# Shaping an antibody interface against a HypC/HybG/HupF chaperone

This site asks a binder to accommodate acidic and basic side chains, polar amides and exposed hydrophobic groups on one small surface of strands and loops. Any polar group that the binder covers gives up water and needs a suitable partner in return. The target is a bacterial hydrogenase formation chaperone of the HypC/HybG/HupF family, and the binder is an antibody Fv.

Target sequence: MCLAIPMKVIEVKEETAKVECEGIIRDVNIQFLKGVKKGDYLIIHAGIAIEKLDKKEAEKTLRIIKNEIYR

Starting design: VH: EVQLQQSGAELVKPGASVKLSCTASGFSITGLLIHWVKQRPEKGLEWIGRIRPRDGDTKYDPKFQDKATITADTSSNTAYLQLSSLTSEDTAVYYCAGQSPDNSVYWGQGTTLTVSS VL: DIQMTQSPASLSASVGETVTITCRASGNISYFLAWYQQKQGKSPQLLVYNADKLADGVPSRFSGSGSGTQYSLKINSLQPEDFGSYYCQHNYRYPYTFGGGTKLEIK

Folding the sequences together gives this model.
């Protein structure tokens, strides 16, 4: 499990998506979201995508998290 | 606590249509996916389809696509299953099940439909 | 469509025994597998989701496992309340098909 950080969509098939975080790829359920596309950033809880983040906001969040982790 | 209350038993003649209901309490159906499941003893559980009430999106098992129509009315917090051109093969218990994004699943009590000539 | 082959169709066991029920998917379902319990005359109830996660309130004597196309539900130390029917279901791609069911009866 990546922490509650944005995970990037690398593939979408029907109501599942493959997402990536720090080199880890996993399948997640996207049934509760509309219009998920490759390149979107998602928040995952217990295998289910619960929120789609704006790309700019997701990238900003990832930069902040990266700075906190690698300090 | 989420509860799903289904409409009462139906006895109908072949060729008719019927509309079964599933009303949620304790939670808005816009936060759920509503699935419909058919059960006959010799066939076990069969997934009919589901609706996402928030936007009305539906998916069906192809074998039910010409038999079943799933709808929802968010103002009454109710999902519906309409079955058309009824035959004896439609005699079964029909369940609604509410799927929550926290992985919980809530089942209605089931509605018995009997199609008898 | 992905079909679920569940075995055995029926099973007799005594209280205290350990039993295993299996489901085979006709294609990869990537851990998108649930197990349901249904007691006579009642609605199904979720036992396991995502192949190996117990639903809230489910006793730890239940466990799910598997990957790819092969999945199992294990019940350790059977209790009287465990007898009934069990179904697997995948939710990887539509349609979300169920296995044929397993009736677990008291020996």
């Amino acid at each position: 499990m990546c922490l509650a950080i944005p995970m990037k969509v690398i593939e979408v098939k029907e109501e599942t998506a493959k997402v990536e975080c720090e080199g880890i790829i996993r399948d997640v359920n996207i049934q509760f979201l509309k219009g998920v596309k490759k390149g979107d950033y998602l928040i995952i809880h217990a295998g289910i995508a619960i929120e789609k983040l704006d790309k700019k906001e997701a990238e900003k969040t990832l930069r902040i998290i990266k700075n906190e982790i690698y300090r | 606590e989420v509860q799903l209350q289904q409409s009462g038993a139906e006895l109908v003649k072949p060729g008719a249509s019927v509309k079964l209901s599933c009303t949620a309490s304790g939670f808005s159906i816009t936060g759920l996916l509503i699935h419909w499941v058919k059960q006959r003893p010799e066939k076990g559980l069969e997934w009919i389809g589901r609706i996402r009430p928030r936007d009305g999106d539906t998916k069906y098992d192809p074998k039910f696509q010409d038999k079943a129509t799933i709808t929802a009315d968010t103002s009454s917090n109710t999902a519906y299953l309409q079955l058309s051109s009824l035959t004896s093969e439609d005699t079964a218990v029909y369940y609604c099940a509410g799927q929550s994004p926290d992985n919980s699943v809530y089942w209605g009590q089931g509605t018995t439909l009997t199609v008898s000539s | 469509d992905i079909q679920m082959t569940q075995s055995p169709a029926s099973l007799s066991a005594s209280v205290g025994e350990t039993v295993t029920i299996t489901c085979r998917a006709s294609g990869n379902i990537s851990y998108f597998l649930a197990w349901y319990q249904q007691k006579q005359g009642k609605s199904p109830q979720l036992l396991v989701y995502n192949a190996d996660k117990l639903a809230d309130g489910v006793p730890s004597r239940f466990s799910g496992s598997g990957s790819g196309t092969q999945y199992s539900l294990k019940i350790n130390s059977l209790q009287p309340e465990d007898f009934g029917s069990y179904y697997c279901q995948h939710n990887y791609r539509y349609p979300y098909t169920f296995g044929g069911g397993t009736k677990l009866e008291i020996k």

Binder residues carry H: for the heavy chain or L: for the light chain, numbered sequentially along each chain; unprefixed residues belong to the target. Each trial mutates the incumbent, the best design so far, and is compared with it. All structures and binding outcomes here come from computation, and none has been measured.

## 1. H:Lys59 to Asp and H:Asn103 to Tyr

The predicted effect of this pair is negative. In the incumbent, H:Lys59 in CDR-H2 grazes Glu15, while H:Asn103 in CDR-H3 hydrogen-bonds to the Ala46 backbone and packs against Ile48. The variant has no reliable pose. Either an acid near Glu15 or a ring replacing the small amide could be responsible.

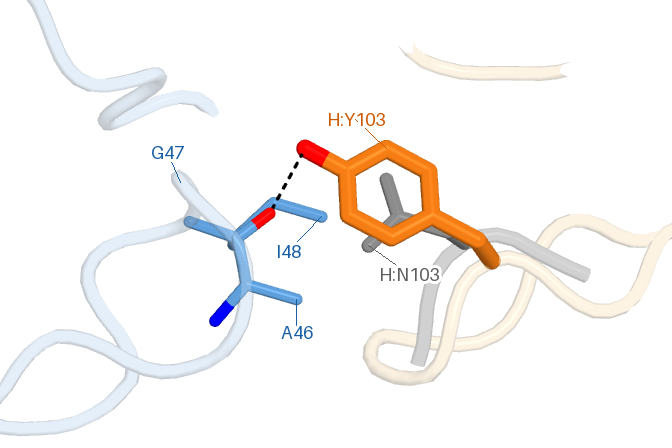
H:Asn103 to Tyr beside Ala46, Gly47 and Ile48, with the old side chain gray, the new one orange and target residues blue. Here and below, any dashes link polar atoms that lie close in one sampled model; only those that persist from model to model count as bonds in the text.

## 2. H:Asp55 to Asn and L:Ser30 to Tyr

This variant underperforms in silico. H:Asp55 in CDR-H2 rests against Lys34, and L:Ser30 in CDR-L1 hydrogen-bonds to Asp27. The new contacts are uncertain, but losing a charge complementary to Lys34 and crowding Asp27 are both plausible costs.

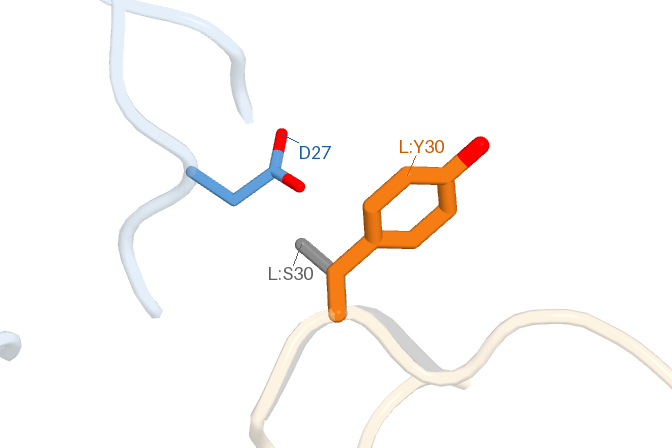
L:Ser30 to Tyr near Asp27, with the variant laid onto the earlier design's pose.

## 3. H:Arg50 to Lys

The mutation brings a predicted gain and joins the incumbent. Lysine keeps this CDR-H2 position's salt bridge with Glu15 and adds a hydrogen bond to Gln31. Elsewhere, L:Tyr31 now packs on Asp27 and L:Arg93 hydrogen-bonds to Thr16. The compact ammonium group probably fits between Glu15 and Gln31 better than the broad guanidinium.

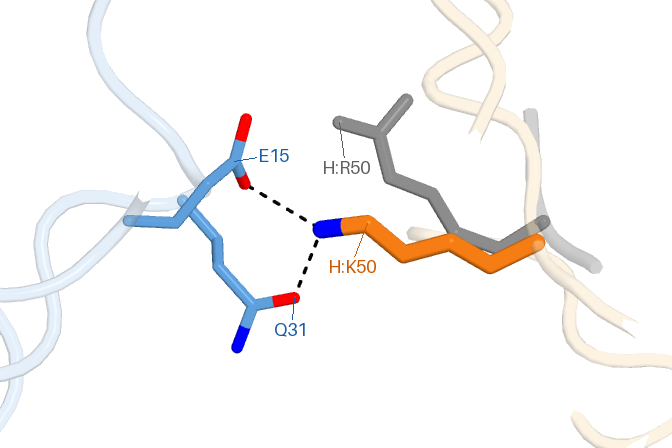
H:Arg50 to Lys with Glu15 and Gln31.

## 4. H:Gly31 to Val and L:Phe32 to Leu

A large predicted loss follows. H:Gly31 in CDR-H1 only brushes the target's Phe32, whereas L:Phe32 in CDR-L1 lies across Thr16, Asp27, Val28 and Asn29. The variant cannot be placed with confidence. Leucine may cover those strands poorly, or valine may strain a loop that needs glycine's flexibility.

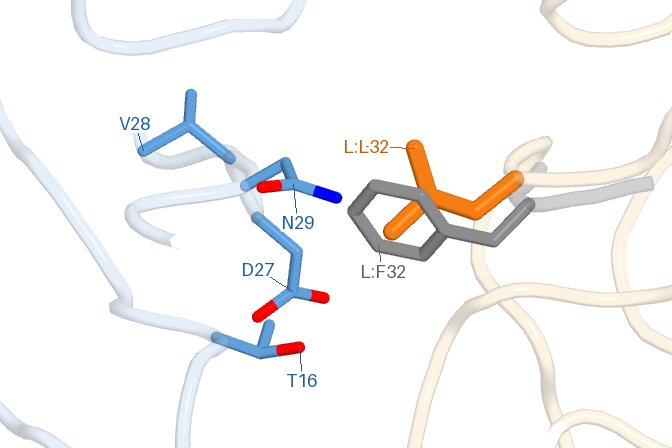
L:Phe32 to Leu against Thr16, Asp27, Val28 and Asn29.

## 5. H:Gln99 to Asn and L:Tyr92 to Thr

Here the predicted effect is strongly negative. In the incumbent, H:Gln99 in CDR-H3 sits at the fringe of Asn29, Gln31 and Phe32, and L:Tyr92 in CDR-L3 packs on Thr16. Both replacements are shorter and may fall short of the target, though no dependable pose confirms this.

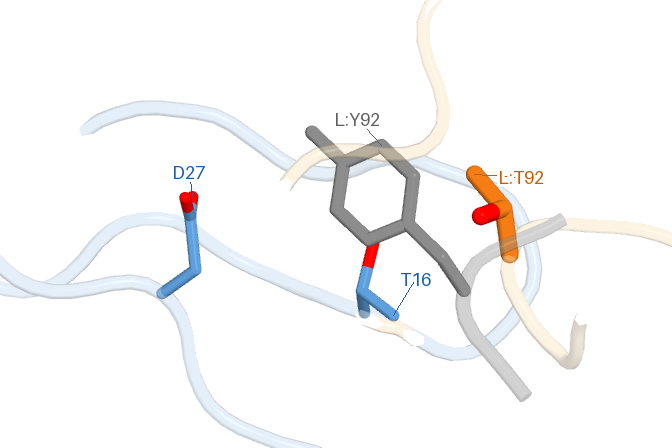
L:Tyr92 to Thr near Thr16 and Asp27.

## 6. L:Arg93 to Gly and L:Tyr94 to His

The predicted effect is neutral, so the incumbent stands. Glycine gives up the arginine's packing on Lys13 and Glu14 and its hydrogen bond to Thr16, but also removes a positive charge beside Lys13. Histidine still packs on Glu15, without tyrosine's backbone hydrogen bond to Glu14.

Beyond these CDR-L3 positions, L:Tyr31 gains a hydrogen bond to Arg26, L:Tyr96 trades packing on Gln31 for a bond to Glu15, and H:Arg52 loses a salt bridge with Glu15. The changes seem to cancel.

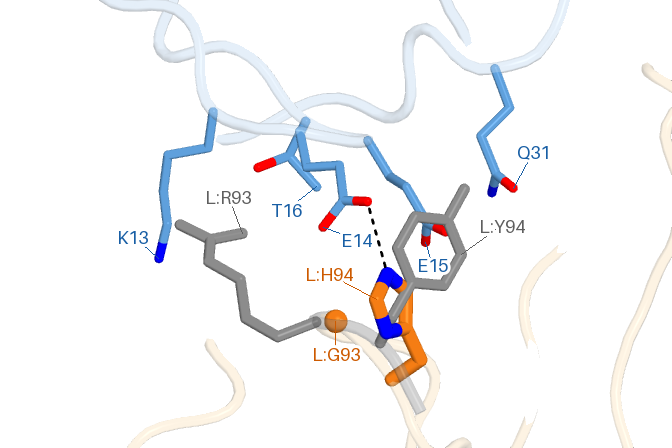
L:Arg93 to Gly and L:Tyr94 to His with Lys13, Glu14, Glu15, Thr16 and Gln31.

## 7. H:Ser100 to Phe and L:Tyr92 to Asn

The pair underperforms badly in silico. H:Ser100 in CDR-H3 lightly touches Phe32 and Ile48, and the variant's placement is unresolved. Phenylalanine may be too bulky there despite those hydrophobic neighbors. As in trial 5, a large loss accompanies removal of the L:Tyr92 ring from Thr16, though neither trial isolates it.

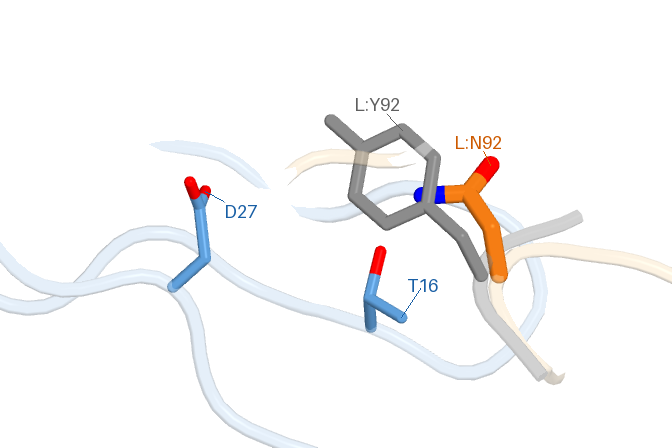
L:Tyr92 to Asn near Thr16 and Asp27.

## 8. H:Leu33 to Arg and L:Tyr94 to Phe

The result is a predicted loss. Arginine in CDR-H1 keeps leucine's packing on Gln31 and Phe32 and adds a hydrogen bond to the Gln31 backbone. L:Phe94 retains the backbone bond to Glu14 and extends its packing from Glu15 to Glu14.

H:Gln99 and L:Tyr96 gain hydrogen bonds, but H:Arg52 loses both Glu15 and the Gln31 backbone, and L:Tyr31 loses the Asp27 backbone. The new arginine may displace H:Arg52, exchanging an existing bond for its own.

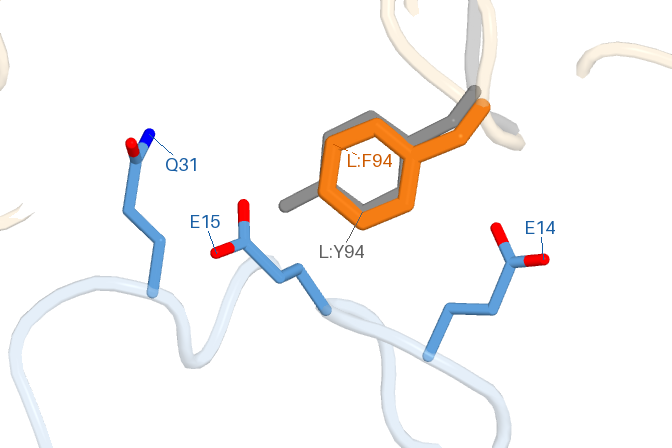
L:Tyr94 to Phe with Glu14, Glu15 and Gln31.

## 9. H:Arg52 to Ser and H:Asp55 to Ser

These CDR-H2 mutations give a large predicted loss. In the incumbent, H:Arg52 bridges to Glu15 and hydrogen-bonds to the Gln31 backbone, while H:Asp55 skims Lys34. No convincing pose emerges; the serines probably lack the reach and charge to replace them.

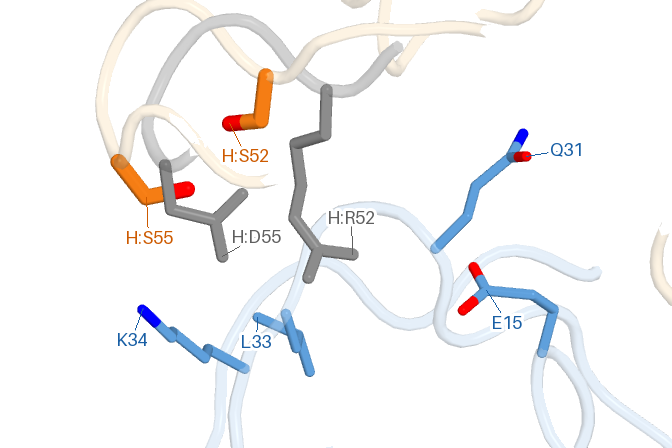
H:Arg52 to Ser and H:Asp55 to Ser near Glu15, Gln31, Leu33 and Lys34.

## 10. H:Asp102 to Ser

On its own, this mutation has a strongly negative predicted effect. H:Asp102 makes no steady target contact and the variant's pose is uncertain, so contacts do not explain the result. The aspartate might support the shape of CDR-H3.

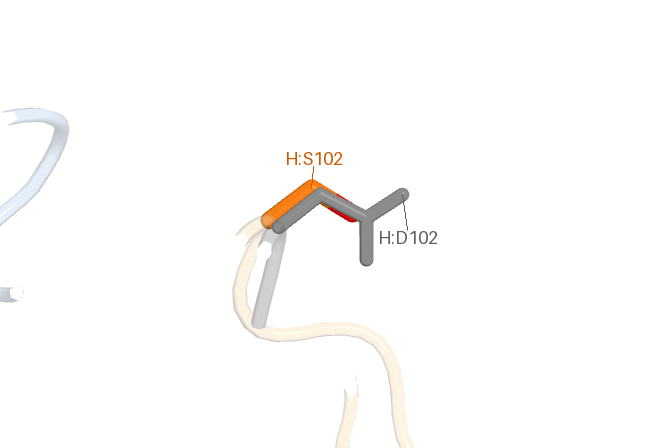
H:Asp102 to Ser, with no target residue close enough to be drawn.

## 11. H:Arg52 to Pro and H:Arg54 to Thr

The variant falls far behind in silico. Proline cannot reproduce the bonds from H:Arg52 to Glu15 and Gln31, and it may distort CDR-H2. H:Arg54 has only glancing contact with Phe32 in the incumbent. Without a trustworthy pose, their contributions remain unclear.

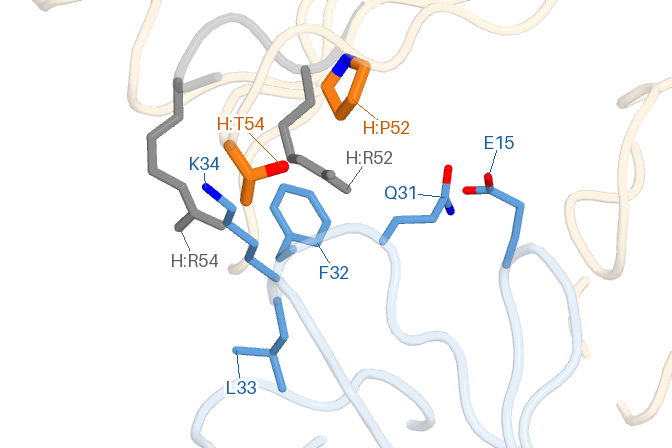
H:Arg52 to Pro and H:Arg54 to Thr near Glu15, Gln31, Phe32 and Lys34.

## 12. H:Asn103 to Ser and L:Arg93 to Ser

The predicted loss is large, and the variant has no settled binding mode. Serine may be too short to reach the Ala46 backbone and Ile48 as H:Asn103 does. L:Arg93 contacts Lys13, Glu14 and Thr16, but its removal is tolerated in trial 6, so suspicion leans toward the heavy-chain mutation.

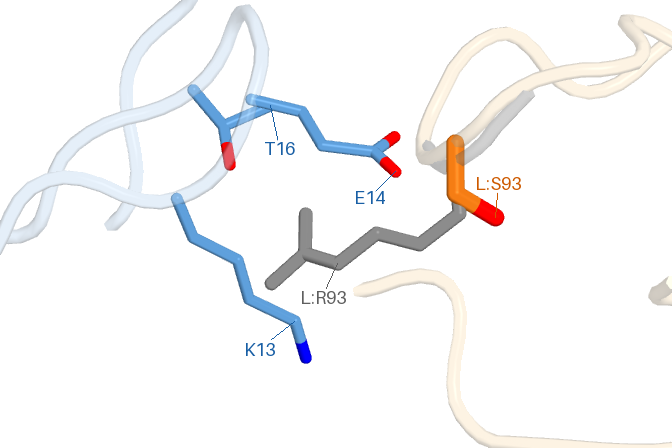
L:Arg93 to Ser near Lys13, Glu14 and Thr16.

## 13. H:Pro101 to Lys and L:Tyr94 to Phe

This pair outperforms the incumbent in silico, and both mutations are carried forward. In CDR-H3, lysine keeps proline's packing on Phe32 and also reaches Ile50, presumably with its long aliphatic stem. L:Phe94 again adds packing on Glu14, and H:Arg52 now packs on Phe32. Since L:Phe94 also appears in the predicted loss of trial 8, its own contribution is unsettled.

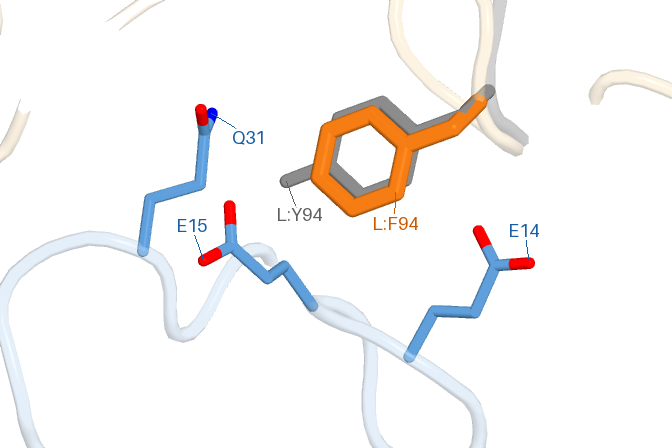
L:Tyr94 to Phe beside Glu14, Glu15 and Gln31.

## 14. H:Asn103 to Phe

The predicted effect is sharply negative. Phenylalanine packs on Ala46 and Ile48 but forfeits asparagine's hydrogen bond to the Ala46 backbone. Together with the tyrosine and serine variants, this suggests that the position needs a polar group at the right distance, which hydrophobic bulk cannot replace.

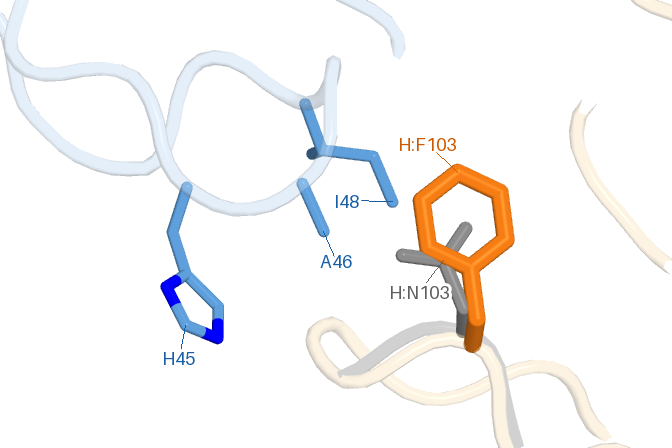
H:Asn103 to Phe with His45, Ala46 and Ile48.

## 15. L:Phe94 to Arg and L:Tyr96 to Gln

A predicted gain makes this variant the incumbent. L:Arg94 preserves the backbone bond to Glu14 and the packing on Glu14 and Glu15, and adds a salt bridge with Glu15. Also in CDR-L3, L:Gln96 gives up tyrosine's hydrogen bond and packing at Gln31, while H:Gln99 gains a bond to that residue.

H:Arg52 loses its Glu15 bridge, but the like-charge pairings of H:Asp57 with Glu15 and L:Arg93 with Lys13 disappear too. Better charge matching plausibly helps, although neither mutation is tested alone.

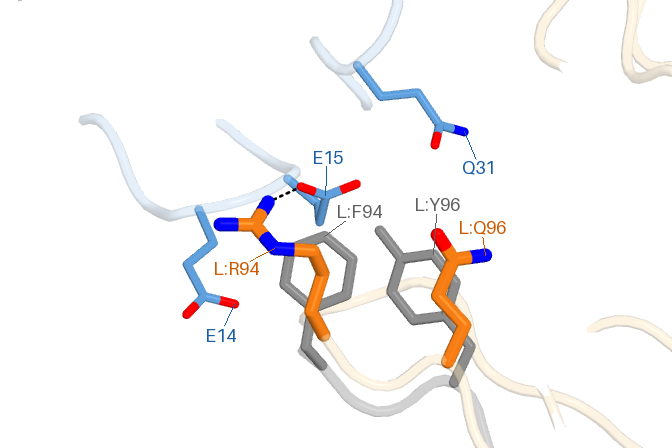
L:Phe94 to Arg and L:Tyr96 to Gln with Glu14, Glu15 and Gln31.

## 16. H:Arg52 to Asn

The variant ties with the incumbent in silico and is not adopted. Asparagine loses the hydrogen bond to the Gln31 backbone and retains only faint contact with Phe32. New salt bridges from H:Asp55 to Lys34 and from L:Arg93 to Glu14 may compensate. H:Arg52 may also matter less now that L:Arg94 pairs with Glu15.

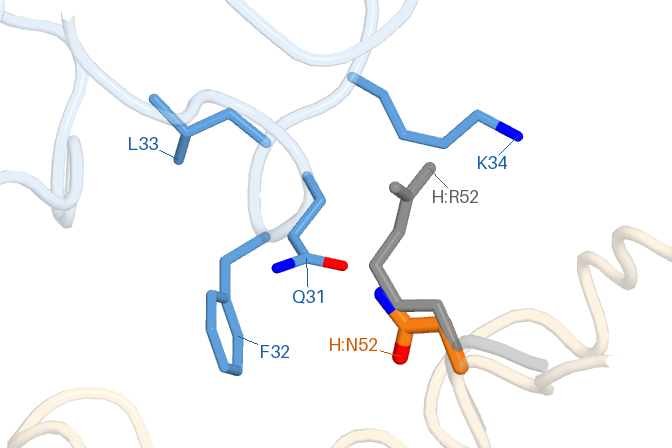
H:Arg52 to Asn near Gln31, Phe32, Leu33 and Lys34.

## What the target wants from a binder

The best design comes from trial 15 and differs from the start at H:Lys50, H:Lys101, L:Arg94 and L:Gln96. It far outperforms the start in silico, with a moderately confident predicted interface.

Final design: VH: EVQLQQSGAELVKPGASVKLSCTASGFSITGLLIHWVKQRPEKGLEWIGKIRPRDGDTKYDPKFQDKATITADTSSNTAYLQLSSLTSEDTAVYYCAGQSKDNSVYWGQGTTLTVSS VL: DIQMTQSPASLSASVGETVTITCRASGNISYFLAWYQQKQGKSPQLLVYNADKLADGVPSRFSGSGSGTQYSLKINSLQPEDFGSYYCQHNYRRPQTFGGGTKLEIK

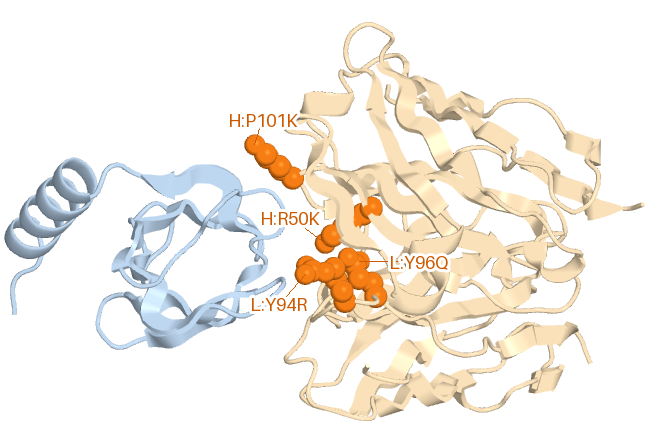
The whole final complex, with the target pale blue, the binder pale orange and side chains that differ from the start as orange spheres.

The predictions favor positive side chains around Glu15, supplied by H:Lys50 and L:Arg94, and hydrogen-bond partners for Gln31, supplied by H:Lys50, H:Arg52 and H:Gln99. Phe32 takes aliphatic packing from H:Leu33 and H:Lys101, the latter extending to Ile50. The Ala46 backbone pairs with the small amides of H:Asn103 and L:Asn50. On the strands, the favored design keeps the rings of L:Phe32 and L:Tyr92 against Thr16, with L:Ser30 and L:Tyr31 bonding to Asp27.

The clearest mutations to avoid, according to the predictions, are phenylalanine at H:103 and serine at H:102, even though the latter position makes no steady target contact. Paired trials also argue, less directly, against shrinking the light-chain rings at L:32 and L:92, adding bulk at H:31, H:100 or L:30, and placing arginine at H:33.